# Swapping nanobody residues against a Micromonospora violae helix-turn-helix protein

The target is a sigma factor-like helix-turn-helix DNA-binding protein from Micromonospora violae, possibly just one domain of it.

Target sequence: MDQNLRVLRPDDTTELHVALLQALATLPVRDQAIVVLRHWEDQSVEAVASTLDISVSVVKMQNARALTKLRTLLGQDFVRI

Starting nanobody, numbered sequentially: QVQLVETGGGLVQAGGSLRLSCATSGFTIDFYIAGWYRQAPGKERELVASISPGGSTKYADSVKGRFTISRDNAKNTISLEMNSLKPDDTAVYYCNIRNPFDPGNSNWGQGTQVTVSS

Folding the sequences together gives this model.
């Protein structure tokens, strides 16, 4: 019995999401577009490449670079998102 | 801890309707991709419908026009309205939420059985 240790509190993911949006804003504009389309709008690499008129290779490379930078900026908070 | 609980499954005659609901707790769902998957005996788990944080929806071809996914971020719920049910829709239905920035980081409910009799 540990109800005192388990007092239910509102999830504070809203503040984590603000930090994510702020970190996103530090990326180059095309990197921002790629991350939003790939992950927020759940589009395939191919659909993003078509929408932005760039190659699938570029989408893959810039997406990976952008996620790496976001993980660096957010650290352990990135795992919590 | 994150917890997902599916409700609304059951037995229904072909042509009937069911509404599945997934209650989430331990976090807010606003920024997650939410979805419904199903697994029939002897088959792989397959995507039925998903809805992005931006509101974009995807449906399996087999359910287009019959099923509707929705989300209510204020209530932390995800719903699947299922109409014109067919025996082939019989499966265990799973609610899923996943991190849009880490596709491998997702959470699953325990599943709810949907059985459609002919």

Nothing here was measured: the structures were predicted, and each effect came from comparing the computed interfaces.

## Round 1: N105W

N105W, in the nanobody's CDR3, left the ranking about the same. Neither the small amide nor the large indole gave a reliable placement on the target, and the starting design stayed the running best.

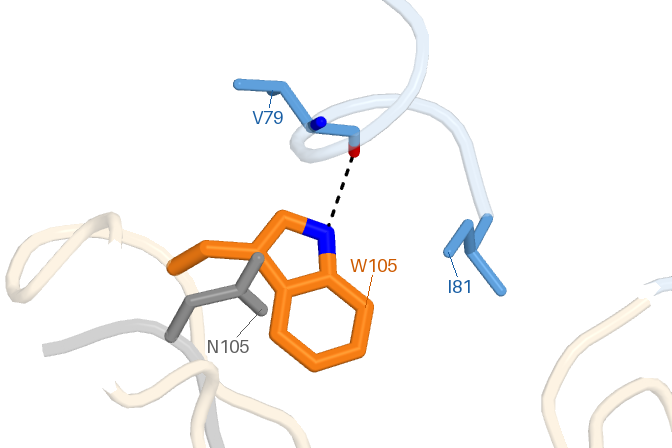
N105W near target V79 and I81, with the old side chain gray, the new one orange and target residues blue. In every panel, a dashed line is a polar contact in that particular model; only those that persist from model to model count as bonds in the text.

## Round 2: S52D

S52D in CDR2 was predicted to bind worse. It replaced a neutral hydroxyl with a negative charge, but the pose remained too uncertain to suggest why that mattered.

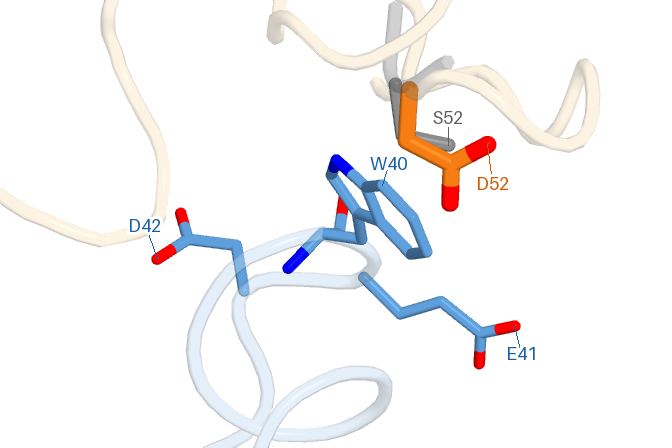
S52D beside target W40, E41 and D42.

## Round 3: F101I

With F101I in CDR3, the modelled interaction got weaker. The flat aromatic ring may have offered something a branched aliphatic chain could not, though neither version had dependable contacts.

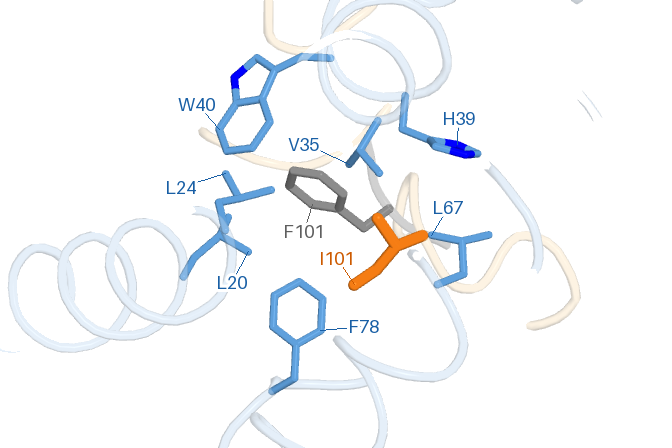
F101I among target L20, V35, H39, W40, L67 and F78.

## Round 4: F27L/R98S/F101Y

F27L/R98S/F101Y ranked lower. It removed a ring from CDR1, while CDR3 lost a positive charge and gained hydroxyls. With the binding mode unresolved, no single swap could be blamed.

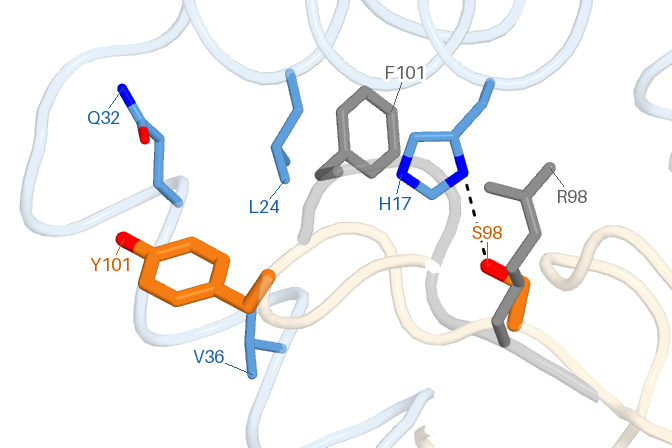
F101Y and R98S with target H17, L24, Q32 and V36, the old binder laid onto the new pose.

## Round 5: F31N/R98F

F31N/R98F was expected to hurt. CDR1 gave up an aromatic side chain and CDR3 acquired one, but no trustworthy interface emerged to explain the drop.

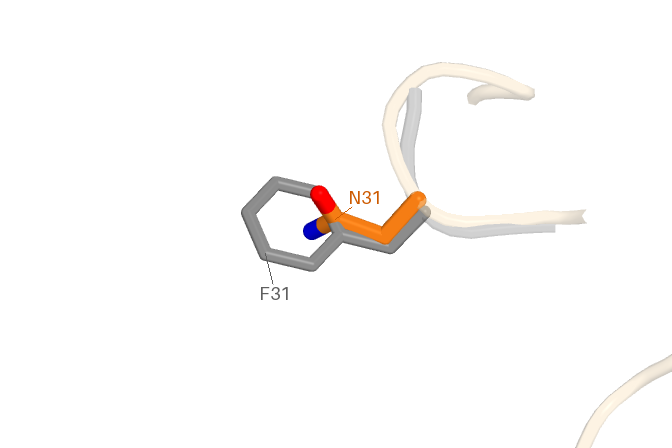
F31N, with the old binder laid onto the new pose and no target residue close enough to draw.

## Round 6: F27M/F101R

F27M/F101R was predicted to destabilize the complex. Rings in CDR1 and CDR3 became flexible chains, one of them charged. The nanobody's position was still doubtful, leaving the cause open.

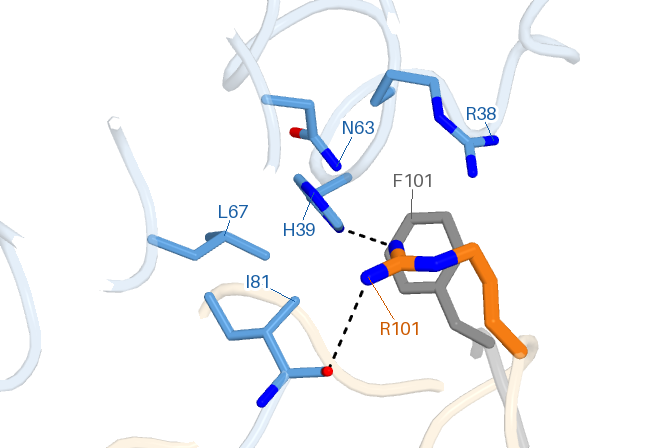
F101R near target R38, H39, N63, L67 and I81, the old binder laid onto the new pose.

## Round 7: Y32N/K58R

Y32N/K58R strengthened the modelled interaction and became the running best. A credible pose now appeared, with N32 in CDR1 hydrogen bonding to the backbone of target I81. In CDR2, R58 formed a salt bridge with target D42 and a hydrogen bond to its backbone.

Arginine's broad guanidinium group can reach a carboxylate and a backbone carbonyl together, which plausibly suited this acidic loop. Neither swap was tested alone, so the credit belonged to the pair.

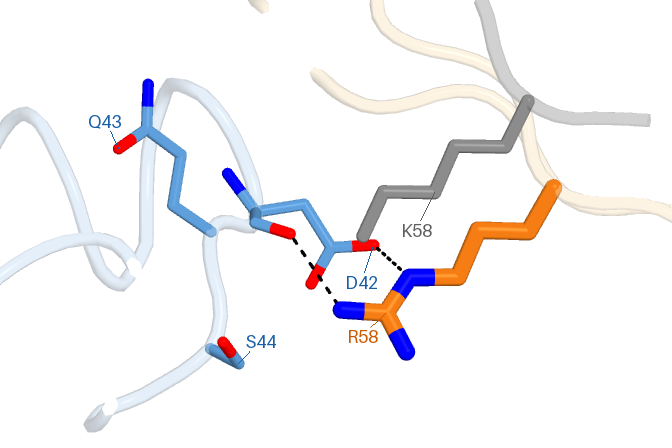
K58R beside target D42, Q43 and S44.

## Round 8: D30E/F31G

D30E/F31G, both in CDR1, ranked lower. D30 had only grazed target W40, whereas F31 had rested against target H17, L20, L21 and W40. The variant had no dependable pose. Losing the whole ring seemed the likelier cause, although the swaps were not separated.

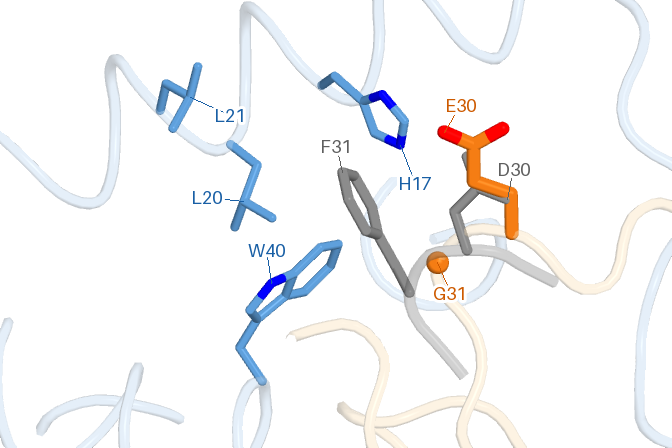
D30E and F31G near target H17, L20, L21 and W40.

## Round 9: F101Y

F101Y was predicted to bind worse. F101 had nestled among target L20, V35, H39, L67, F78 and I81, and with tyrosine the placement became uncertain. The added hydroxyl probably fitted poorly in this largely nonpolar pocket, where it would need extra room and a way to make up for lost water.

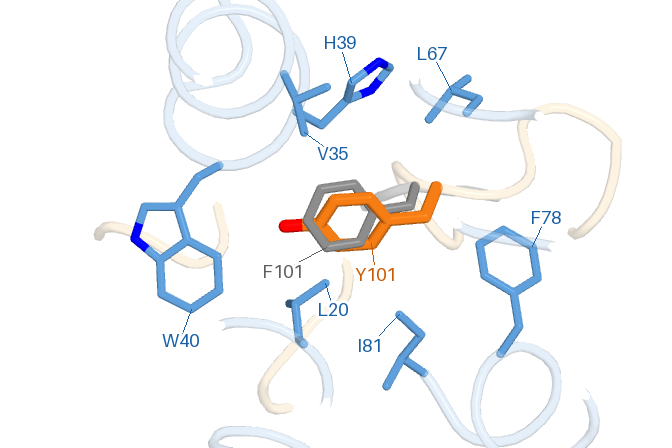
F101Y among target L20, V35, H39, W40, L67, F78 and I81.

## Round 10: N105I

N105I was predicted to stabilize the complex, and it joined Y32N/K58R in the running best. The asparagine had hydrogen bonded to the backbone of target V79. Isoleucine instead lay against target F78 and V79, suggesting that nonpolar contact was worth more here. Tryptophan had not helped in round 1, but that design lacked a settled pose.

Elsewhere, nanobody F101 picked up target W40 and L70, and P100 shifted its packing from target H39 to I81. Nanobody N99 lost its contact with target I81, and S56 lost a hydrogen bond to target E41.

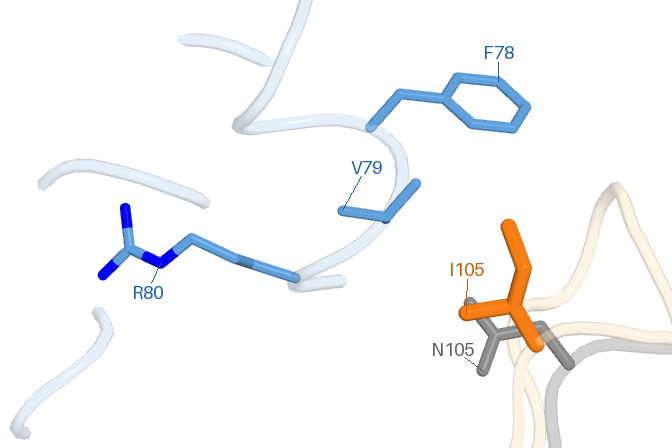
N105I beside target F78, V79 and R80.

## Round 11: T28K/F31L/N99D

The modelled interaction got much weaker with T28K/F31L/N99D, and the pose became unreliable. In CDR1, T28 had hydrogen bonded to target H17, with F31 covering the nearby hydrophobic patch. In CDR3, N99 had bonded to the backbone of target F78. Aspartate lacks the amide's ability to donate such a bond, but any of these swaps could have contributed.

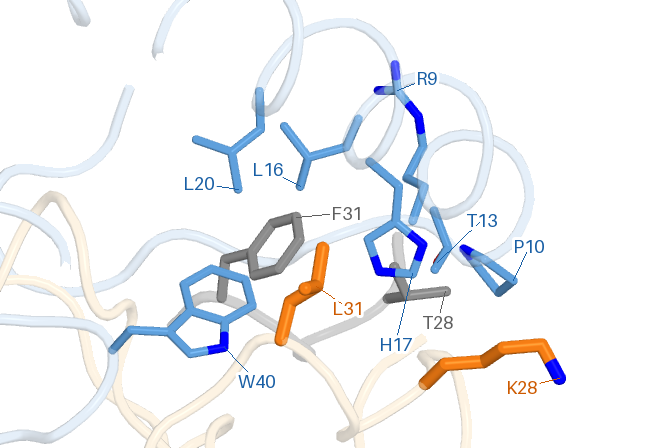
T28K and F31L near target T13, H17, L20 and W40.

## Round 12: P100V/F101M

P100V/F101M ranked far lower. P100 had touched target I81 and made a backbone hydrogen bond to target H39, while F101 filled the pocket. Trading two rigid side chains for more mobile ones may have loosened CDR3, but no clear pose remained to check this against.

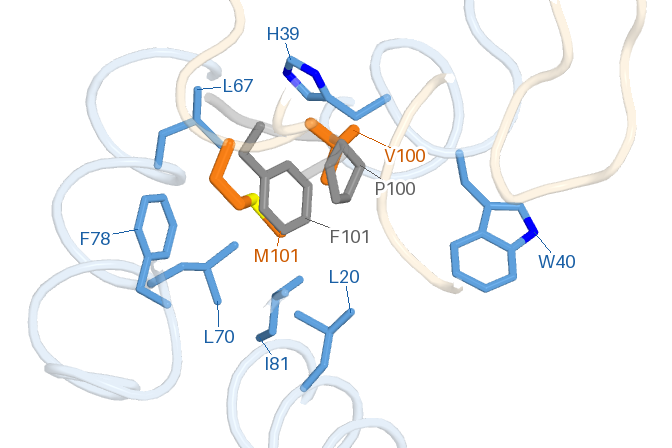
P100V and F101M among target L20, H39, W40, L67, F78 and I81.

## Round 13: F31V/F101L

F31V/F101L was expected to hurt badly. Gone were the rings that had met target H17, L20 and W40 from CDR1 and target V35, L67 and F78 from CDR3, and the docking turned uncertain. Both replacements were hydrophobic, so size or flatness probably mattered at one or both sites.

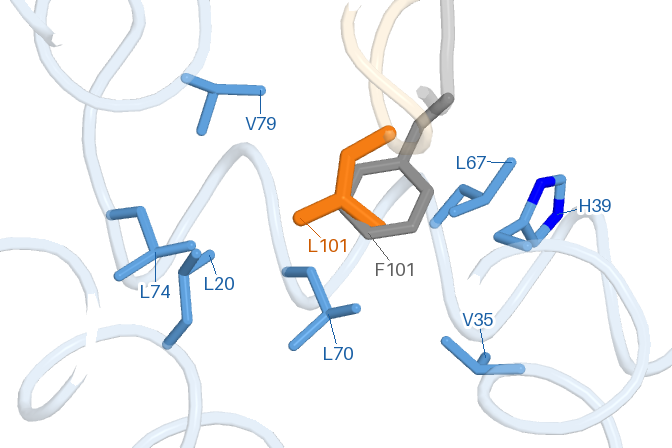
F101L among target L20, V35, H39, L67, L70 and V79.

## Round 14: P100I

P100I weakened the modelled interaction. Isoleucine touched target H39 and I81, but the position's backbone hydrogen bond to H39 disappeared. Nanobody F31, N99 and F101 gained contacts with target I81, while F31 lost target L21 and F101 lost target W40. The losses apparently outweighed the gains.

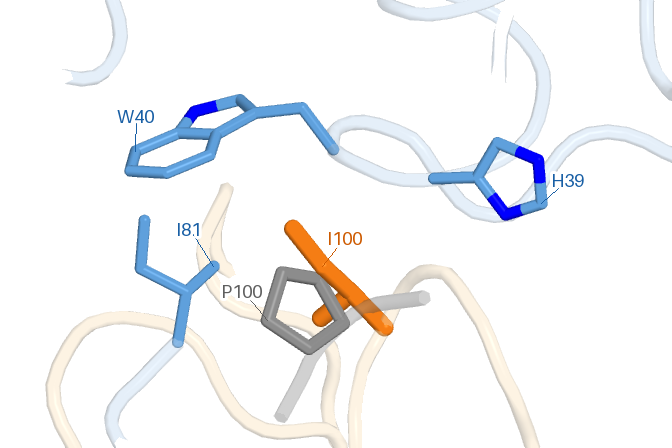
P100I beside target H39, W40 and I81.

## Round 15: F27N/F101Y

F27N/F101Y was predicted to bind much worse. F27 had just brushed target T13, and N27 instead hydrogen bonded to the backbone of target R80. Y101 bonded to target W40 and touched I81 but no longer reached L20, V35 or L70, while nanobody I105 lost target F78. Consistent with round 9, new polar contacts seemed a poor trade for a filled pocket, though N27 may have shared the blame.

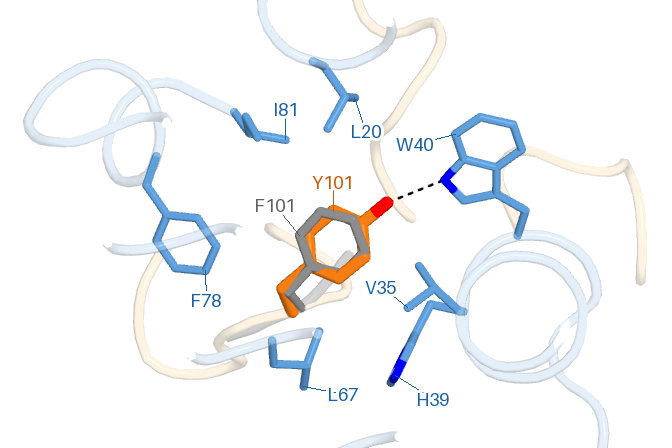
F101Y among target L20, V35, H39, W40, L67, F78 and I81.

## Round 16: G54P

G54P in CDR2 sharply destabilized the predicted complex. Glycine had made a backbone-to-backbone hydrogen bond with target W40. Proline leaned on target W40 and E41 without that bond, and nanobody S56 lost its bond to the E41 backbone. Proline has no amide hydrogen and restricts backbone angles, which likely spoiled this close approach.

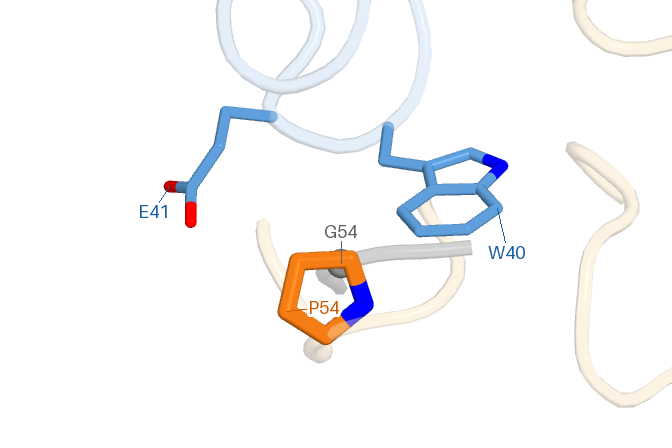
G54P beside target W40 and E41.

## Round 17: F31Y/I33H/P100I

F31Y/I33H/P100I ranked far higher, and all three swaps entered the running best. Y31 kept aromatic contact with target H17, L20 and W40, exchanged L21 for I81, and added a hydrogen bond to H17. Also in CDR1, where I33 had made no lasting contact, H33 bonded to the backbone of target H39 and touched D42.

I100 lay against target H39, W40 and I81, kept the backbone bond to H39, and added one to the I81 backbone. Nanobody N99 and F101 gained target I81 and D102 gained target F78, although F101 lost target W40. Since P100I alone had ranked lower, the CDR1 swaps may have supplied the gain or let isoleucine sit better.

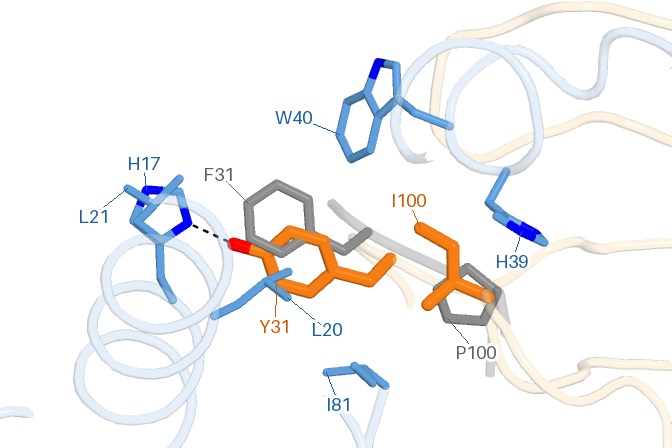
F31Y and P100I among target H17, L20, L21, H39, W40 and I81.

## Round 18: F27Y/G54M/I100H

F27Y/G54M/I100H was predicted to bind far worse, with no reliable pose. F27 had made no persistent contact, but G54 had bonded to the backbone of target W40, and I100 had fitted between target H39, W40 and I81. Bulk at 54 or polarity at 100 could each have disturbed the fit.

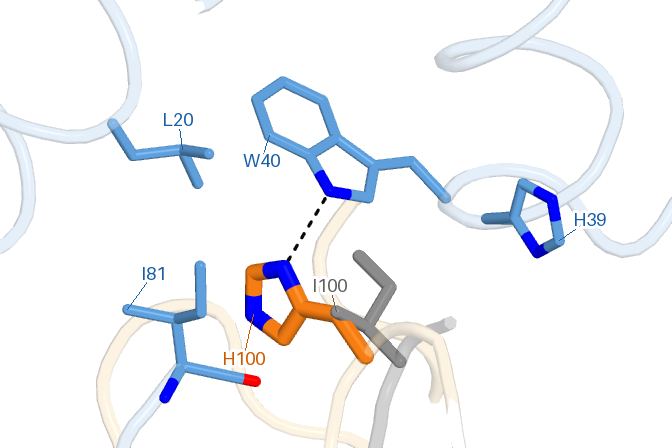
I100H near target L20, H39, W40 and I81.

## What this target wants from a binder

The best design came from round 17 and carried F31Y/Y32N/I33H/K58R/P100I/N105I. It ranked far above the start, with a confidently predicted interface.

Final sequence: QVQLVETGGGLVQAGGSLRLSCATSGFTIDYNHAGWYRQAPGKERELVASISPGGSTRYADSVKGRFTISRDNAKNTISLEMNSLKPDDTAVYYCNIRNIFDPGISNWGQGTQVTVSS

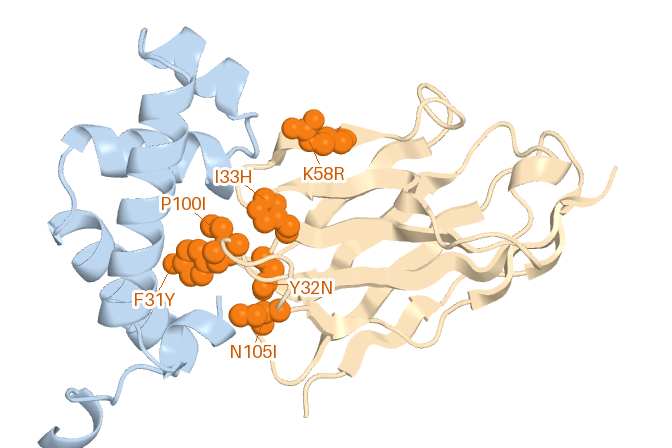
The final complex, with the target pale blue, the binder pale orange and side chains that differ from the start as orange spheres.

In CDR3, the predictions favored phenylalanine at 101, in the pocket lined by target L20, V35, H39, L67, L70, F78 and I81. They also favored isoleucine at 105 against target F78 and V79, and at 100 only alongside Y31 and H33. Nanobody N99 bonded to the target F78 backbone, and D102 formed a salt bridge with target R71.

In CDR1, the preferred design had an aromatic ring at 31, over target H17, L20 and W40, and polar N32 and H33 bonding to the backbones of target I81 and H39. CDR2 followed the target's W40 to D42 backbone using S52, G54 and S56, with P53 against the W40 side chain and R58 pairing with the D42 charge.

The predictions argued against proline at 54, aspartate at 52, and isoleucine or tyrosine at 101. Every variant that replaced F101 or removed the ring at 31 ranked lower, though most carried other swaps too.